Designing a minibinder against PqqD, step by step

The target is coenzyme PQQ synthesis protein D (PqqD) from Cytobacillus firmus: MESLRKETKIQINDDVYISRNDHNQLIILNLNTSMYFGLDSVGAVFWEYIKKHENVNAIINQLIQHFNVGEPIIRKDLENLVTQLKNKELVKIVN

The starting design is a 94-residue minibinder: SASESPEDREWRISYRASPAGAERLREIARELQEIEAASGEELSNEEKSRRIIRVLAEAAKRGELDELFGASAMSPAERRAYEFLKRFLLEKAR

This is the structural model for those sequences.
Amino acid sequence: MESLRKETKIQINDDVYISRNDHNQLIILNLNTSMYFGLDSVGAVFWEYIKKHENVNAIINQLIQHFNVGEPIIRKDLENLVTQLKNKELVKIVN
Amino acid sequence: SASESPEDREWRISYRASPAGAERLREIARELQEIEAASGEELSNEEKSRRIIRVLAEAAKRGELDELFGASAMSPAERRAYEFLKRFLLEKAR
Repeated sequence: MESLRKETKIQINDDVYISRNDHNQLIILNLNTSMYFGLDSVGAVFWEYIKKHENVNAIINQLIQHFNVGEPIIRKDLENLVTQLKNKELVKIVN
Repeated sequence: SASESPEDREWRISYRASPAGAERLREIARELQEIEAASGEELSNEEKSRRIIRVLAEAAKRGELDELFGASAMSPAERRAYEFLKRFLLEKAR
């Protein structure tokens, strides 16, 4: 599992394409590697904040506000998701 | 939900398509490049996303996804990710 520092940035890789359905579920596809990743509605919110915010600190703060859940739970979920996304070459970690 | 722990949350995991599926994805990539060349304008990520999903959704409607993705050879985790993708694509095809 990736340990994410406050200043760490998470960048979406090239050739990543996204579709959202009416249930706020996502498909994320890397056309270069033929890898895809599906997210339920909670994961979709995590993805949107990863895409939108500059660094892990900003992402975590927004997720805490959105879900009204403490940092340890949010951090563990974020680190788990980012680890899986990185392993599928959908994102990279920039320290 | 906000109360779920990381170990209880199911993230969907993808894997590489079959050789036929990979060839189909390369064809889609080539078609996008041809569109850009013909127009002289780069398609947005959103437009490319719509076109990619439309092609896959039509394949789902035609019953072609299982062979393209090699469904018979999938592990349980791959199967869960694939079933999510298949349902998603069938919904888009409606």

The site spans the target's strands, including Tyr17, Ile27, Tyr36 and Phe37, and a helical region around Lys76 and Asp77. The binder lays its own strand beside target residues 35 to 38, with helices on either side. Every structure and effect on binding here comes from computer prediction, and none from experiment.

Each step makes one or more substitutions in the best binder so far, the parent. Residues belong to the binder unless marked as the target's.

What happens with alanine in place of Leu32, in the second helix?

Result: a predicted loss, so the parent stays. Neither side chain keeps steady contact with the target, but Leu25 loses its packing against target Ser34. The larger leucine may help hold this helix in position.

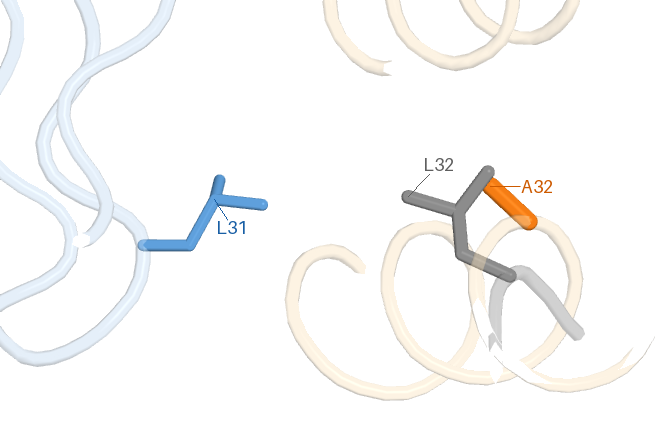
Alanine in place of Leu32 near target Leu31, with the old side chain gray, the new one orange and target residues blue. These views use one predicted model apiece and draw its polar contacts as dashes; the description keeps to bonds found in a majority of the models.

How does tyrosine fare in place of Ile53, in the third helix?

Result: a predicted gain, and this becomes the parent. Isoleucine rests against target Ser19 alone. Tyrosine also reaches target Tyr17, Ile18 and Ile27, and hydrogen-bonds to the backbone of target Tyr17 and Ile27. A broad ring tipped with a hydroxyl seems to suit a patch offering both nonpolar surface and accessible backbone.

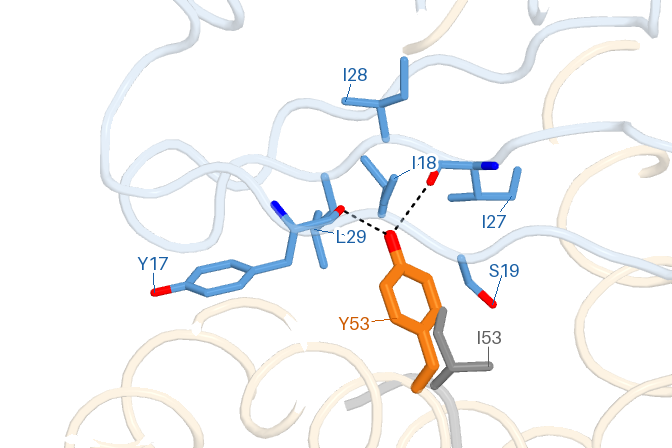
Tyrosine in place of Ile53, with target Tyr17, Ile18, Ser19 and Ile27.

One turn away, what does alanine do in place of Ser49?

Result: the substitution is predicted to be tolerated, with no advantage, and is left behind. Alanine keeps the packing on target Tyr17 but gives up the hydrogen bond to the backbone of target Ile18, which apparently contributes little.

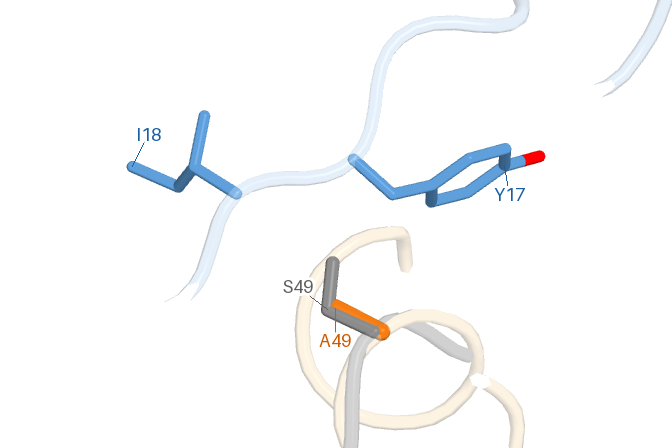
Alanine in place of Ser49, beside target Tyr17 and Ile18.

On the binder's strand, what about glutamine in place of Arg12?

Result: no real change is predicted, and the parent stands. Both residues pair with target Gly38 through the backbone, which needs no particular side chain. Elsewhere, Glu10 approaches the like-charged target Asp40, and Tyr15 slips off target Tyr36.

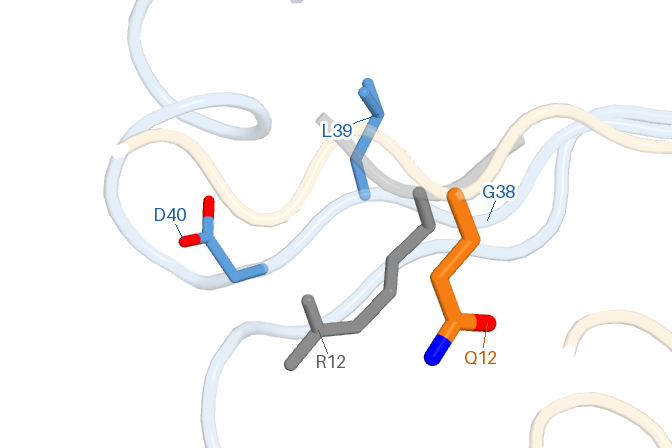
Glutamine in place of Arg12, with target Gly38, Leu39 and Asp40.

What comes of phenylalanine in place of Tyr15, further along that strand?

Result: this is predicted to be neutral and is not kept. The ring still lies against target Tyr36, so the hydroxyl looks dispensable. New hydrogen bonds link position 15 to the backbone of target Tyr36 and Tyr53 to that of target Leu29, while Phe84 leaves target Gly38.

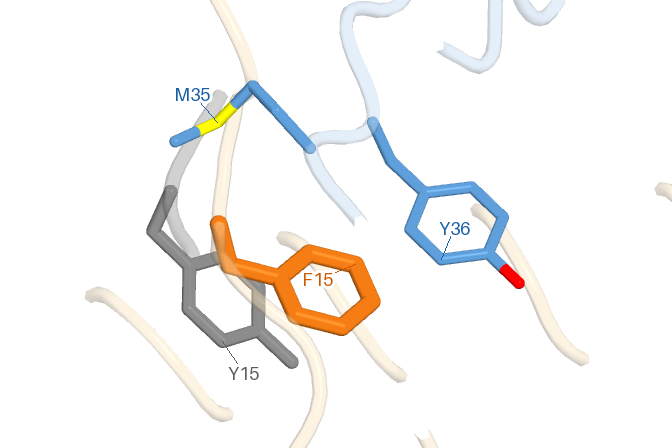
Phenylalanine in place of Tyr15, beside target Met35 and Tyr36.

And leucine in place of Tyr15?

Result: leucine is predicted to be advantageous and enters the parent. It gives up packing on target Tyr36 and pairs with that residue's backbone, while Tyr53 bonds to the backbone of target Leu29. Phenylalanine makes these bonds too, so they cannot alone explain the gain. A smaller side chain may let the strands settle together more comfortably.

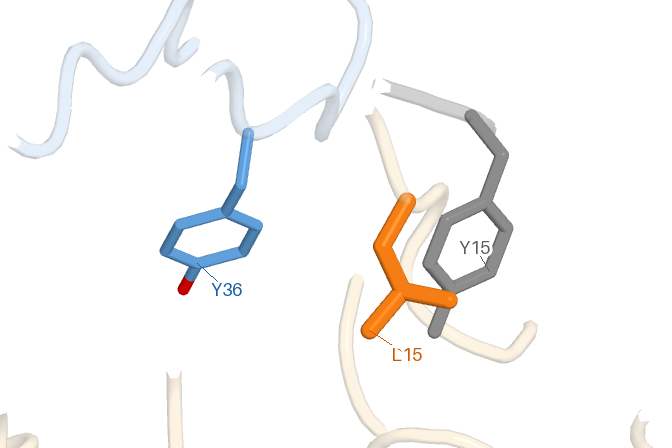
Leucine in place of Tyr15, next to target Tyr36.

Next door, how does aspartate do in place of Ser14?

Result: the parent is kept, since this brings a predicted loss. Serine hydrogen-bonds to target Lys88, whereas aspartate forms a salt bridge with it and touches target Phe37. Arg12 also loses target Leu81. The cost of stripping water from a charge beside an aromatic ring may outweigh the new ion pair.

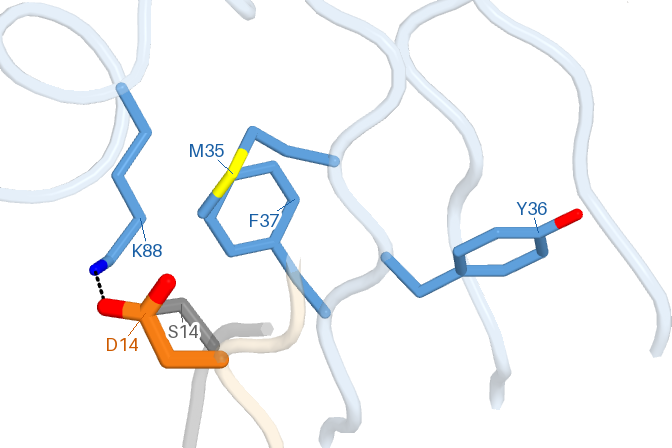
Aspartate in place of Ser14, with target Phe37 and Lys88.

In the first helix, what is the effect of asparagine in place of Glu4?

Result: the prediction is essentially unchanged, and so is the parent. Glutamate only grazes target Asp77, and asparagine has no lasting partner. Arg9 gains a salt bridge to target Asp77 without evident benefit.

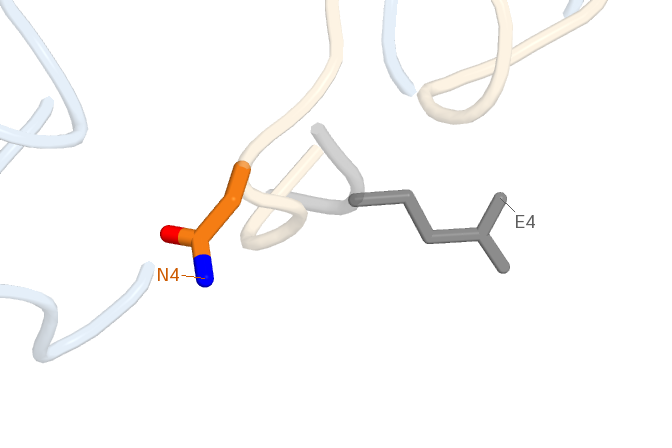
Asparagine in place of Glu4, with the old binder overlaid on the new pose and no target residue close enough to draw.

What follows from threonine in place of Trp11, in the loop before the strand?

Result: it is predicted to be tolerated, though it is not adopted. Tryptophan lies against target Gln25, Leu39 and Asp40, and threonine loses all of this. That packing seems to add little in this parent, despite the ring's size.

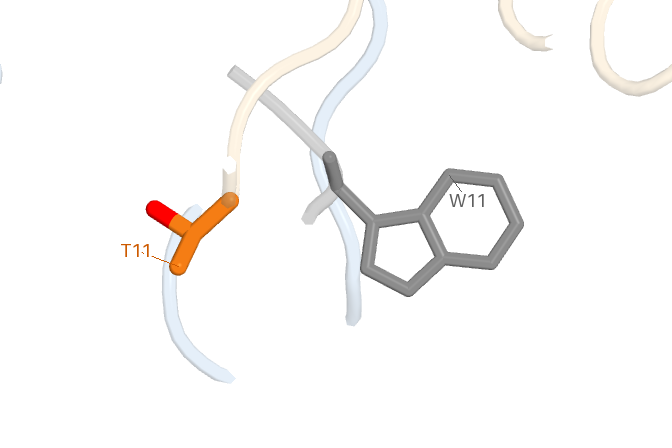
Threonine in place of Trp11, with the old binder overlaid on the new pose and no target residue within drawing range.

In the same loop, how does histidine behave in place of Arg9?

Result: histidine is predicted to be damaging and is dropped. Arginine has no steady partner in this parent, while histidine touches and hydrogen-bonds to target Asp40. Trp11, Arg12 and Ser14 pick up contacts too, so the contacts do not explain the loss.

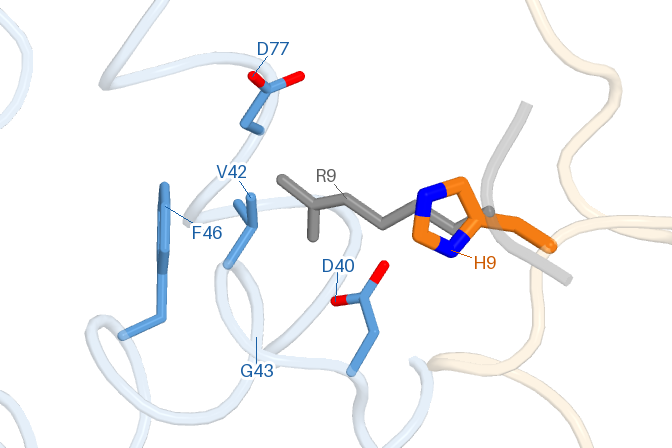
Histidine in place of Arg9, with target Asp40, Val42 and Asp77.

What if lysine goes in place of Ser3, alanine in place of Pro6, tryptophan in place of Ser14 and glutamine in place of Arg16?

Result: together they are predicted to be neutral, and none is carried forward. In the first helix, position 3 loses its hydrogen bond to target Asp77 and position 6 remains unengaged. Trp14 trades a hydrogen bond to target Lys88 for packing across target Met35 and Phe37. Gln16 keeps arginine's hold on target Met35 and the backbone of target Thr33, adding a bond to that of target Ser34. Individual effects could be cancelling.

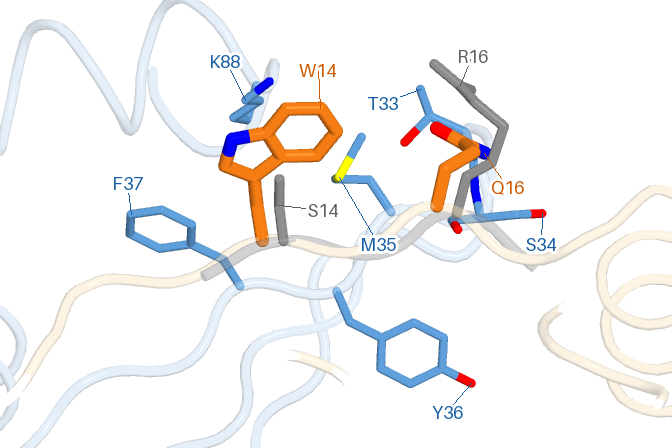
Tryptophan in place of Ser14 and glutamine in place of Arg16, with target Thr33, Ser34, Met35, Phe37 and Lys88.

Back in the third helix, what does methionine do in place of Asn45?

Result: a predicted loss leaves the parent in place. Both residues touch target Tyr17, but only asparagine hydrogen-bonds to the backbone of target Val16. That bond may anchor the helix. Ala29 also loses contact with target Leu31.

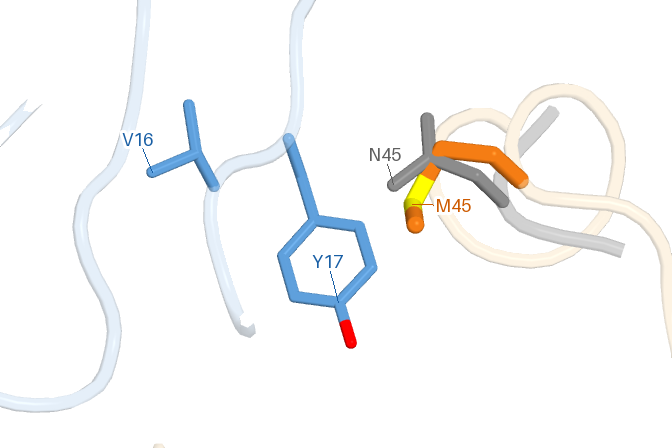
Methionine in place of Asn45, beside target Val16 and Tyr17.

How about methionine in place of Arg9?

Result: this too is predicted to be damaging and is discarded. Methionine merely brushes target Asp40, while Arg12 loses target Leu81 and Ser14 its bond to target Lys88. Both replacements tried here remove a full positive charge, so arginine may help through looser attraction to target Asp40 and Asp77.

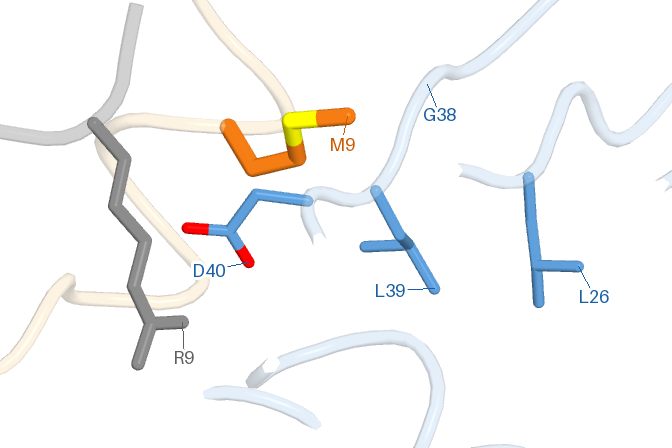
Methionine in place of Arg9 near target Leu39 and Asp40, with the old binder overlaid on the new pose.

What happens with leucine in place of Ala2, methionine in place of Pro6, tyrosine in place of Ile13 and alanine in place of Ser14?

Result: the combination gives a predicted gain and becomes the parent. Leu2 keeps alanine's contacts with target Phe67 and Val69. Met6 reaches target Val42, Phe46 and Asp77, where proline had no steady contact. Tyr13 turns a glancing touch into backbone pairing with target Gly38, and Ala14 exchanges target Lys88 for target Phe37.

Nearby, Glu7 forms a salt bridge with target Lys76, and Trp11 pairs with the backbone of target Asp40. Better nonpolar coverage and longer strand pairing are plausible causes, but no single substitution can take the credit.

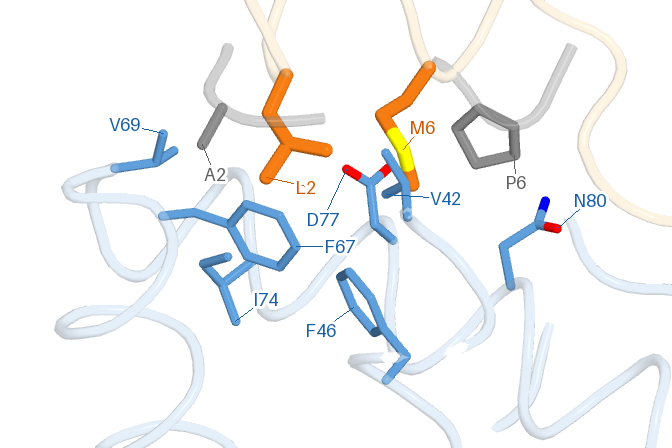
Leucine in place of Ala2 and methionine in place of Pro6, with target Val42, Phe46, Phe67, Val69 and Asp77.

What about valine in place of Ala14, methionine in place of Leu25, tryptophan in place of Ser49 and methionine in place of Ile52?

Result: a large predicted loss, and all are set aside. Val14 stays on target Phe37. Met25 keeps target Tyr36 but loses target Leu29, Leu31 and Ser34. Trp49 extends its contacts to target Ser19 and Leu29, while Met52 abandons target Tyr17 and Leu31 for target Leu29. Trp11 also loses its backbone pairing. The new bulk may disrupt a close fit, though the blame cannot be divided from this step.

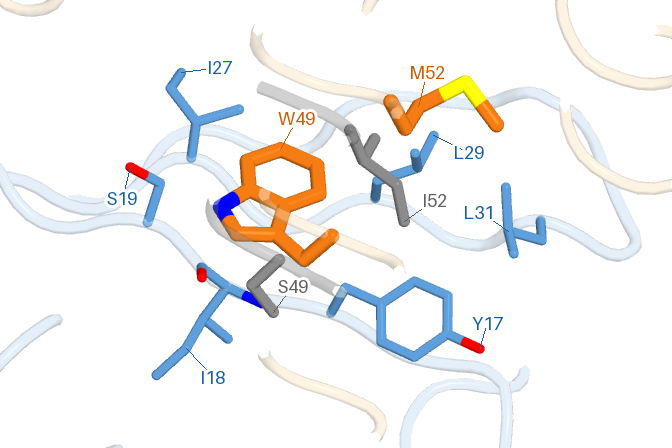
Tryptophan in place of Ser49 and methionine in place of Ile52, with target Tyr17, Ser19, Leu29 and Leu31.

On the strand, how does leucine fare in place of Arg16?

Result: it is predicted to be severely damaging, so arginine remains. Arginine hydrogen-bonds to the backbone of target Thr33 and lies along target Ser34 and Met35. Leucine holds none of these, and Trp11 and Arg12 lose contacts as well. Since glutamine kept the bond in the earlier neutral combination, the need may be for a long hydrogen-bond donor more than a charge.

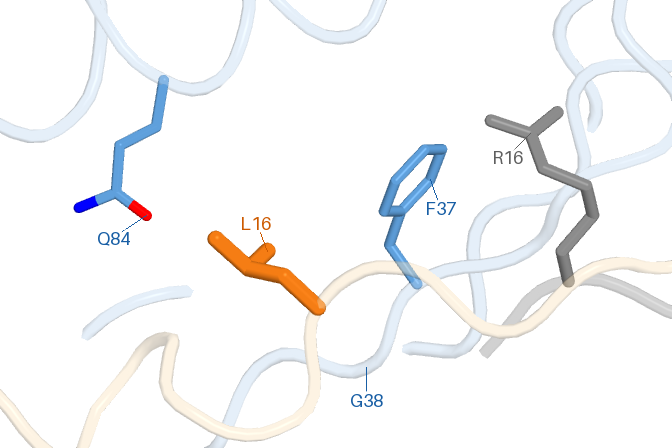
Leucine in place of Arg16, with target Phe37, Gly38 and Gln84 and the old binder overlaid on the new pose.

What does methionine in place of Ile52 do by itself?

Result: a predicted loss, and isoleucine is retained. Methionine stays on target Tyr17 but shifts from target Leu31 to target Leu29, while the Glu7 salt bridge and Trp11 backbone pairing disappear. The compact, branched isoleucine probably fits better. This loss is smaller than the earlier combination's, suggesting that its other substitutions contributed too.

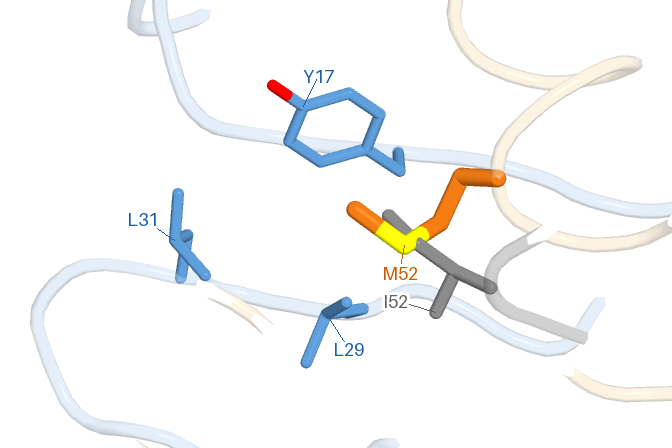
Methionine in place of Ile52, with target Tyr17, Leu29 and Leu31.

What happens on putting isoleucine back in place of Tyr53?

Result: the reversal is predicted to be damaging, and tyrosine stays. Isoleucine touches target Ser19 and Ile27 but cannot make tyrosine's hydrogen bonds to the target backbone. Ser49, Leu89 and Lys92 also lose contacts. Tyrosine's advantage thus persists in a changed parent.

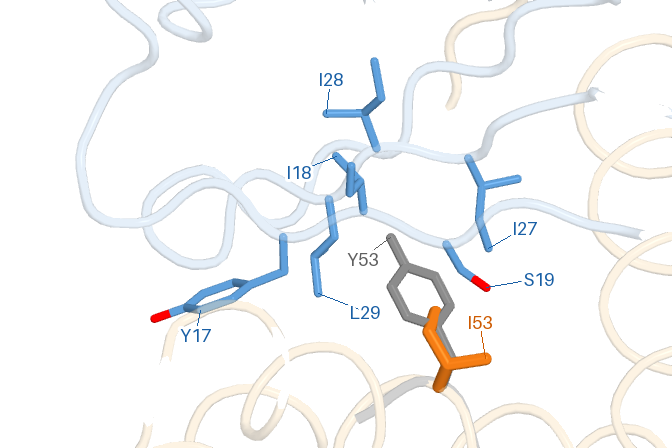
Isoleucine in place of Tyr53, with target Tyr17, Ile18, Ser19, Ile27 and Leu29.

The best design carries Leu2, Met6, Tyr13, Ala14, Leu15 and Tyr53, and shows a large predicted gain over the start, with a confidently modelled interface: SLSESMEDREWRYALRASPAGAERLREIARELQEIEAASGEELSNEEKSRRIYRVLAEAAKRGELDELFGASAMSPAERRAYEFLKRFLLEKAR

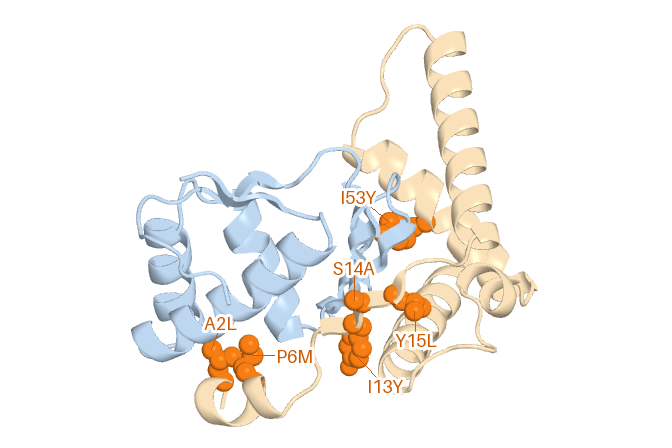
The final complex, with the target pale blue, the binder pale orange and side chains that differ from the start as orange spheres.

The predictions favor a binder whose strand pairs with the target backbone from Ser34 to Asp40, with leucine rather than an aromatic ring at position 15 and a long hydrogen-bond donor at 16. Around target Tyr17, they favor tyrosine at 53 for packing and backbone bonds, branched isoleucine at 52, and hydrogen-bonding asparagine at 45.

Nonpolar Leu2 and Met6 against the target's helical region are favored as part of a set with Tyr13 and Ala14. Leu25 covers target Leu31 and Tyr36, though it was never changed alone, and Phe88 spreads over the target's strands but was never varied.

The predictions discourage aspartate at 14, leucine at 16 and methionine at 45 or 52, as well as shrinking Leu32 or replacing Arg9, even though neither of those residues steadily touches the target in the best design.